Q: An arginine on one helix of the target, a phosphohistidine phosphatase from Pseudomonadota, sits amid several residues of an 80-residue minibinder.

The target sequence is: MPVSFRRLFLLRHAEAGRPPGTGDHERPLSEQGRDDAASMGVYMAQAGLLPQMALVSTATRTRSTWELVQKALPQLVPALFEGRIYESTPEAILAAIRTTAAEHESLIVVGHNPGMHRLALHLIGRADRNAFARLHSDYPPGSLAVIDFEVDAWTGITEHGGTLERFATPASQSD

The starting binder is: MTLEELFDEVYLSNNYEEFKKVLEENPELLEKYPKGSLDKFISSLFAAFMGQGFPGEESTEEDIEKSQKAFIENLEKGLN

Predicted starting complex, target first:
């Protein structure tokens, strides 16, 4: 019998600037943030970390992060831009994840902390201890958590039901 | 079972269900500590425990002792 499998990618937007007169929702990526996002996309492509669908917060910094990541991926990834993910709680992010159609076996969420960090901690129940410790300690801009679930649908993901496959930061993409 | 022995049972664990099972099978260790929801307490201990990192094959005995001390301190602190 096939084992059902869902792969969740939790990507915190890359480093953003704070130009005078710019509202929070429209804050752009910094130069470093743009470089980090592009590098993460290359890393994901090289590591075979290929989402089938994207849920992206509407903020400029999350959209720009996704655009740079997508550029490096070998296939176009359909994306939904979700206002409810913008600066949202873990519960709101999880609710958005659970609306994803079952045929998408892998999903990337591009969002914000603390909601993304807290959601990762909520979902992980199995991990390499050192990878978990890095994630627990800090979830820097541009960081990616990959969490695997043995479930038939996104509605079936549960607290501590996921396995942390890896946690990659701009500084340590090989982990 | 002592807190040190509890650490020995779980220190190689990387699995919430295994961690939870060990704690639930030793309720005498928990009767002095949690006053609220046992599930929330166990979840918090798991996060703190996993956050310490894994001593691993490359770890020295000193690294393992530091991890044990931190585990015991977090357990005792989380109850008070």
């Amino acid at each position: 019998m096939p084992v059902s499998f869902r792969r969740l990618f939790l990507l915190r937007h890359a480093e953003a600037g704070r130009p005078p007169g710019t509202g929070d929702h429209e804050r752009p990526l910094s130069e470093q943030g743009r470089d980090d996002a592009a590098s993460m996309g290359v890393y994901m492509a090289q590591a075979g970390l290929l989402p089938q669908m994207a849920l992206v917060s509407t903020a400029t910094r999350t959209r720009s992060t996704w655009e740079l990541v997508q550029k490096a991926l070998p296939q176009l990834v359909p994306a939904l831009f979700e206002g409810r993910i913008y600066e949202s709680t873990p519960e709101a992010i999880l609710a958005a994840i659970r609306t994803t159609a079952a045929e998408h076996e892998s999903l990337i969420v591009v969002g914000h902390n603390p909601g993304m960090h807290r959601l990762a901690l909520h979902l992980i129940g199995r991990a390499d201890r050192n990878a978990f410790a890095r994630l627990h300690s800090d979830y820097p801009p541009g960081s990616l958590a990959v969490i695997d679930f043995e479930v038939d649908a996104w509605t079936g993901i549960t607290e501590h039901g996921g396995t942390l496959e890896r946690f990659a930061t701009p500084a340590s993409q090989s982990d | 079972m002592t807190l040190e022995e509890l650490f020995d049972e779980v220190y190689l664990s990387n699995n919430y269900e295994e961690f939870k099972k060990v704690l639930e099978e030793n309720p005498e260790l928990l009767e002095k500590y949690p006053k609220g929801s046992l599930d929330k307490f166990i979840s918090s201990l798991f996060a703190a425990f996993m956050g310490q990192g894994f001593p691993g094959e490359e770890s020295t005995e000193e690294d393992i002792e530091k991890s044990q001390k931190a585990f015991i301190e977090n357990l005792e602190k989380g109850l008070n």

How do they meet?

A: All structures and outcomes here are computed predictions, not measurements. That arginine, target Arg129, hydrogen-bonds to the binder's backbone at Tyr11, Ser13 and Gly53, and lies against binder Asn14, Phe49, Met50 and Phe54. Nearby, binder Tyr16 and Phe46 rest on target Gly125, and binder Ser43 hydrogen-bonds to target His160. Each variant carries substitutions in the best binder so far, called the template, and is compared with it.

Q: What happens with phenylalanine 49 to aspartate?

A: It is predicted to be severely damaging. The ring, on binder helix 4, lies against target Arg129, and the variant has no reliable placement. Aspartate could pair with arginine in principle, but charge apparently cannot replace a broad, flat surface here.

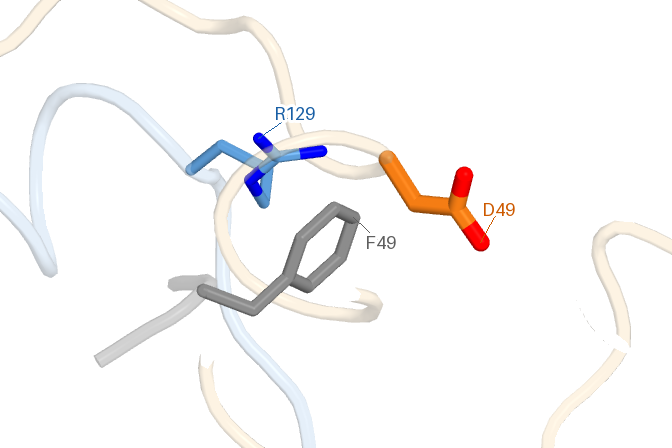
Phenylalanine 49 to aspartate, overlaid on the template's pose near target Arg129, with the old side chain gray, the new one orange and target residues blue. Each close-up shows one of several predicted models, with close polar atoms joined by dashes; some don't hold up in repeat predictions, and the text doesn't count them.

Q: And asparagine 15 to tryptophan, phenylalanine 49 to tryptophan and methionine 50 to tyrosine together?

A: That variant comes out far behind in the prediction. In the template, binder Asn15 grazes the target, Phe49 meets target Arg129, and binder Met50 fits against target Ala127, Arg129 and Phe132. No dependable complex emerges with the larger rings. Crowding is plausible, but no single substitution can be blamed.

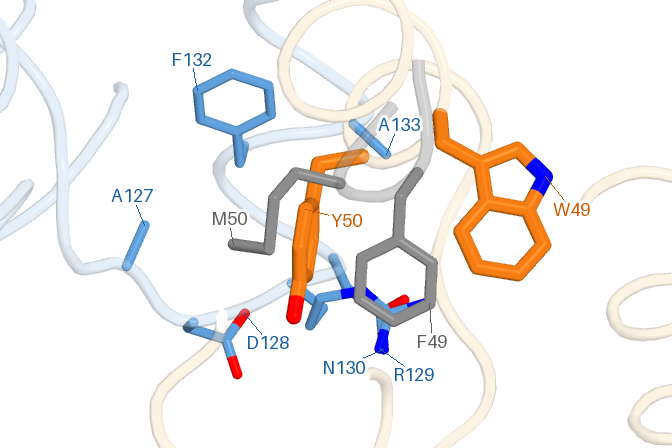
Methionine 50 to tyrosine and phenylalanine 49 to tryptophan, overlaid on the template's pose near target Ala127, Arg129 and Phe132.

Q: What about methionine 50 to phenylalanine with phenylalanine 54 to aspartate?

A: The pair is far inferior by the score, and its placement is uncertain. Flexible Met50 becomes a rigid ring, while the binder's loop loses the ring that covers target Arg129. Either could spoil the fit.

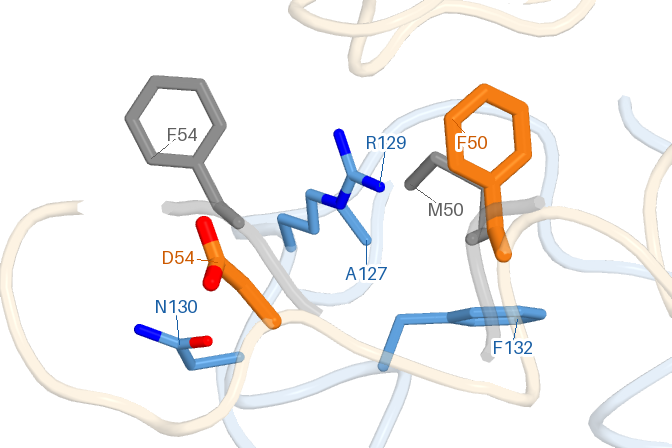
Methionine 50 to phenylalanine and phenylalanine 54 to aspartate, with target Arg129, Asn130 and Phe132.

Q: How does tyrosine 11 to tryptophan fare alongside phenylalanine 46 to glutamate?

A: They are predicted to diminish binding greatly. Binder Tyr11 reaches target Arg129 through its backbone, and binder Phe46 covers target Gly125; the new contacts cannot be assigned confidently. Putting a charge where a ring packs may be costly, though the tryptophan could contribute.

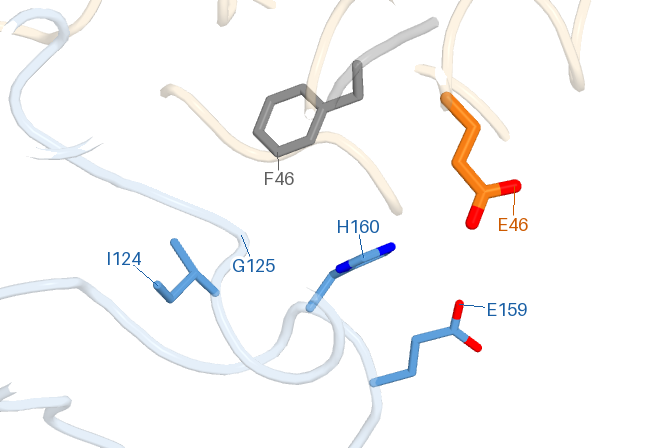
Phenylalanine 46 to glutamate, with target Ile124, Gly125, Glu159 and His160.

Q: What does alanine 47 to isoleucine do?

A: It is predicted to boost binding greatly, and this variant becomes the template. Alanine, on helix 4, only brushes target Phe132 and His136, whereas isoleucine nestles against target Leu121, His122 and His160. The larger, branched hydrophobic side chain probably fills space that a methyl group leaves empty.

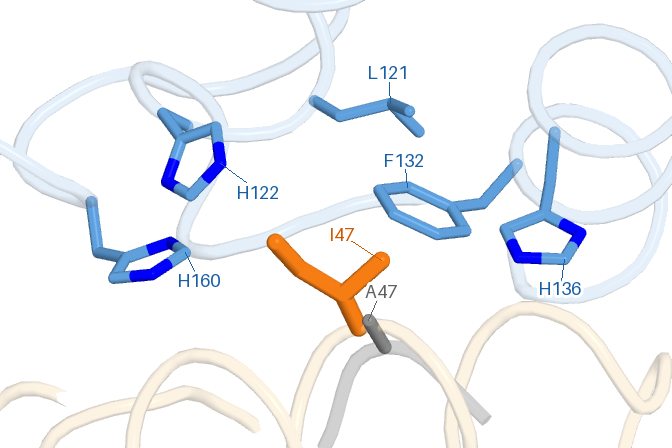
Alanine 47 to isoleucine, with target Leu121, His122, Phe132, His136 and His160.

Q: And asparagine 15 to aspartate?

A: It is predicted to be tolerated, with no clear gain, so the template stays. This loop residue goes from resting against target Arg126 to forming a salt bridge with it. The cost of taking both charges partly out of water may offset their attraction.

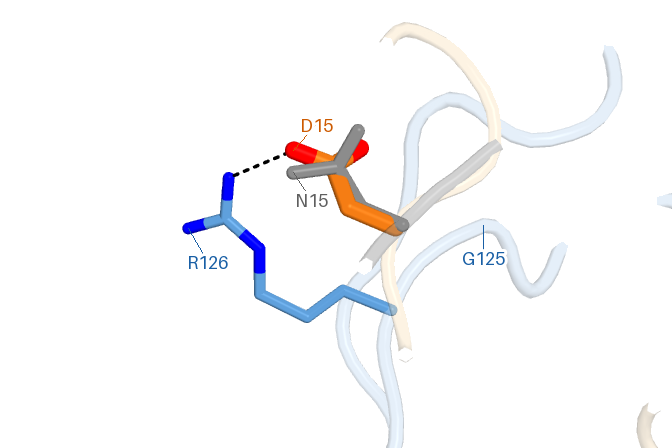
Asparagine 15 to aspartate, with target Gly125 and Arg126.

Q: What of glycine 51 to phenylalanine with phenylalanine 54 to aspartate?

A: The prediction puts this far behind, with no trustworthy binding arrangement. Binder Gly51 skims target Phe132, Ala133 and His136, so a ring might not fit there. Aspartate at 54 again removes a ring from target Arg129, and the two effects cannot be separated.

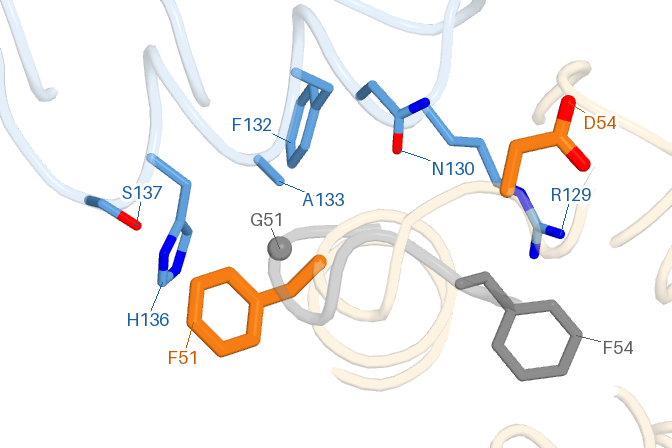
Glycine 51 to phenylalanine and phenylalanine 54 to aspartate, with target Arg129, Phe132, Ala133 and His136.

Q: How about serine 43 to alanine with phenylalanine 49 to lysine?

A: Together they are predicted to be very damaging. In the template, Ser43 hydrogen-bonds to target Glu159 and His160, and binder Phe49 lies against target Arg129. The variant cannot be placed reliably. Alanine lacks the hydroxyl, and lysine brings positive charge toward the arginine, so both are suspects.

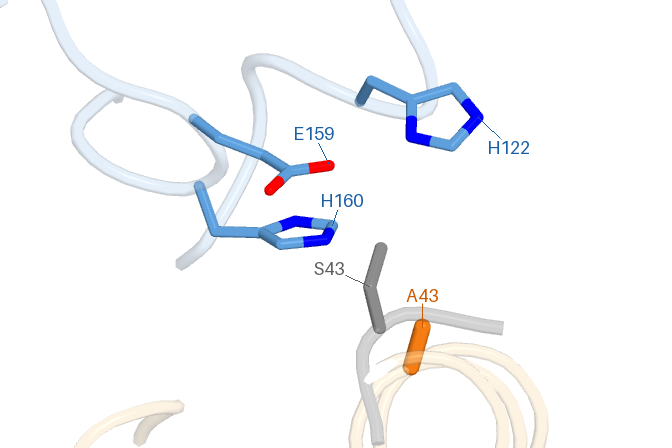
Serine 43 to alanine, overlaid on the template's pose near target His122, Glu159 and His160.

Q: What follows from asparagine 14 to aspartate?

A: It is about level by the score and is not kept. In this template, Asn14 only grazes target Arg126 and Arg129. Aspartate forms a salt bridge with the former, lies against the latter and shares a backbone hydrogen bond with target Ala127. The added contacts bring no clear predicted benefit.

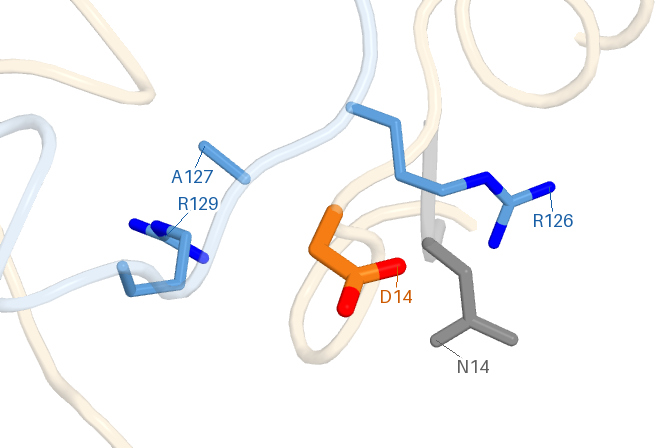
Asparagine 14 to aspartate, with target Arg126, Ala127 and Arg129.

Q: And asparagine 15 to aspartate, glutamate 17 to arginine and phenylalanine 54 to valine?

A: The combination comes out roughly even in the prediction, leaving the template unchanged. Here binder Asp15 only skims target Gly125 and Arg126, and position 17, on helix 2, has no consistent contact before or after. Valine keeps the packing against target Arg129, suggesting that position 54 need not be aromatic.

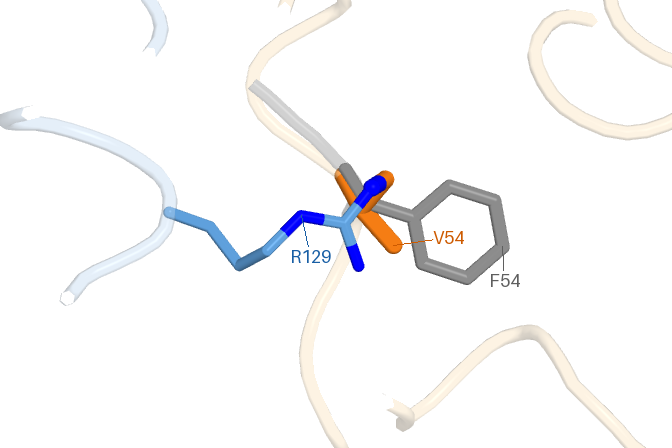
Phenylalanine 54 to valine, with target Arg129.

Q: What about serine 13 to isoleucine with phenylalanine 54 to tyrosine?

A: This pair is predicted to be advantageous, and both enter the template. Binder position 13 keeps its backbone hydrogen bond to target Arg129. Tyrosine still covers that arginine and regains a backbone hydrogen bond to target Asn130 seen in the starting design. That may help, but neither substitution is tested alone.

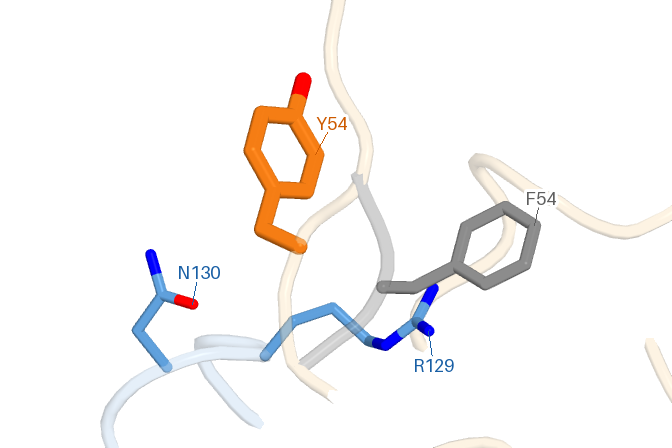
Phenylalanine 54 to tyrosine, with target Arg129 and Asn130.

Q: How do phenylalanine 49 to methionine, glycine 51 to aspartate and glycine 53 to alanine fare?

A: By the score, they are far inferior. Binder Asp51 gains a hydrogen bond and packing with target His136, but positions 49 and 53 lose their backbone hydrogen bonds to target Arg129, which methionine scarcely reaches. The looser hold on the arginine probably outweighs the new contact.

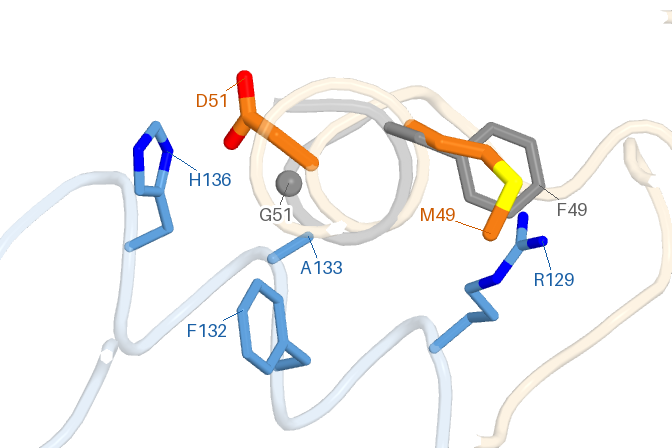
Glycine 51 to aspartate and phenylalanine 49 to methionine, with target Arg129 and His136.

Q: And phenylalanine 46 to glutamine with tyrosine 54 to alanine?

A: Predicted binding diminishes sharply, and no convincing complex remains. Binder Phe46 lies against target Gly125 and His160 in the template, and binder Tyr54 against target Arg129. Losing both rings likely strips packing from two parts of the site, in unknown shares.

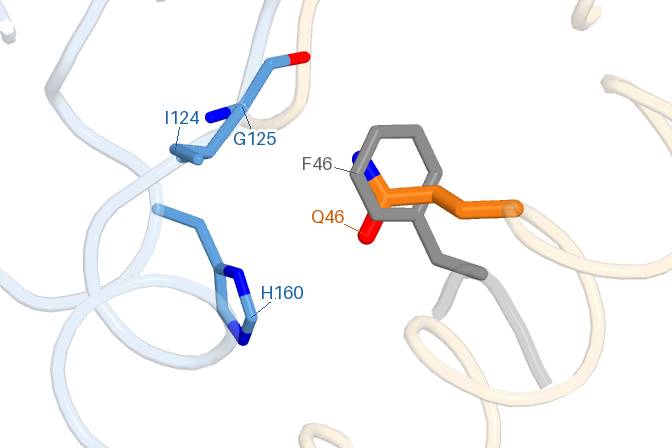
Phenylalanine 46 to glutamine, with target Ile124, Gly125 and His160.

Q: What happens with asparagine 14 to histidine, asparagine 15 to aspartate and tyrosine 54 to proline?

A: The variant comes out ahead in the prediction and becomes the template. Binder His14 stays against target Arg129 but loses the backbone bond to target Ala127, while binder Asp15 forms a salt bridge with target Arg126. Proline keeps the packing at 54, whose backbone hydrogen bond moves from target Asn130 to Arg129. Elsewhere, binder Tyr11 and Phe49 lose their backbone bonds to that arginine, and binder Phe46 leaves target His160. With such mixed changes, the contacts alone do not explain the gain.

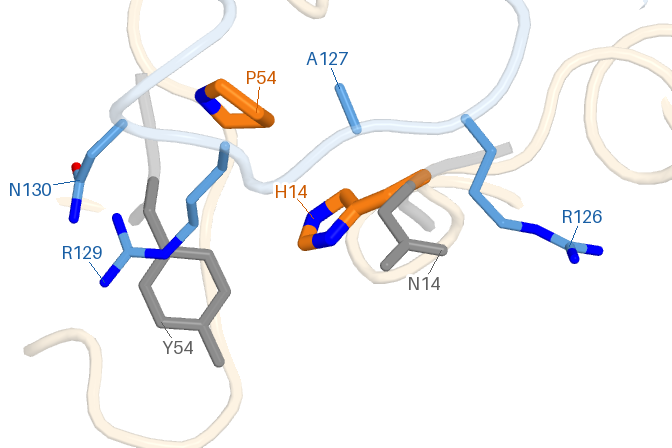
Asparagine 14 to histidine and tyrosine 54 to proline, with target Arg126, Ala127, Arg129 and Asn130.

Q: What does proline 54 to valine do?

A: It is inferior by the score, so proline stays. Valine makes the same backbone hydrogen bond and packing with target Arg129, so the contacts offer no explanation. Proline's restricted backbone may hold the loop in a suitable shape.

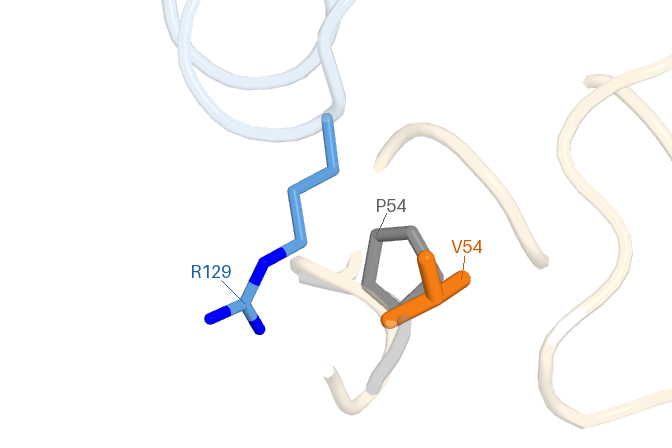
Proline 54 to valine, with target Arg129.

Q: Which design is best overall?

A: The current template, which is far ahead of the start in the prediction and has a confidently modelled interface. It carries Ile13, His14, Asp15, Ile47 and Pro54.

Its sequence is: MTLEELFDEVYLIHDYEEFKKVLEENPELLEKYPKGSLDKFISSLFIAFMGQGPPGEESTEEDIEKSQKAFIENLEKGLN

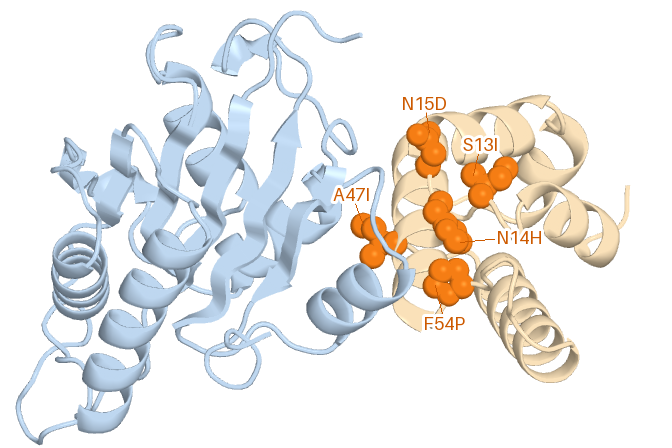
The whole final complex, with the target pale blue, the binder pale orange and side chains that differ from the start as orange spheres.

Q: What does this target want from a binder?

A: Most clearly, the predictions favor a branched hydrophobic residue, isoleucine, at binder position 47, against target Leu121, His122 and His160. They also favor packing and backbone hydrogen bonding around target Arg129, with proline preferred to valine at binder position 54.

The best design keeps aromatic Tyr16 and Phe46 over target Gly125, the hydroxyl of Ser43 by target Glu159 and His160, and flexible Met50 against target Phe132, although none is tested alone. Its His14 meets target Arg129 and its Asp15 pairs with target Arg126, but a salt bridge there gives no clear predicted gain by itself.

The predictions argue for keeping binder Phe49, even though it is not among the final design's main contacts, and against aspartate there. Less certainly, since these occur only in combinations, they disfavor polar residues at binder position 46, rings at 50, replacing the glycines at 51 and 53, and aspartate or alanine at 54.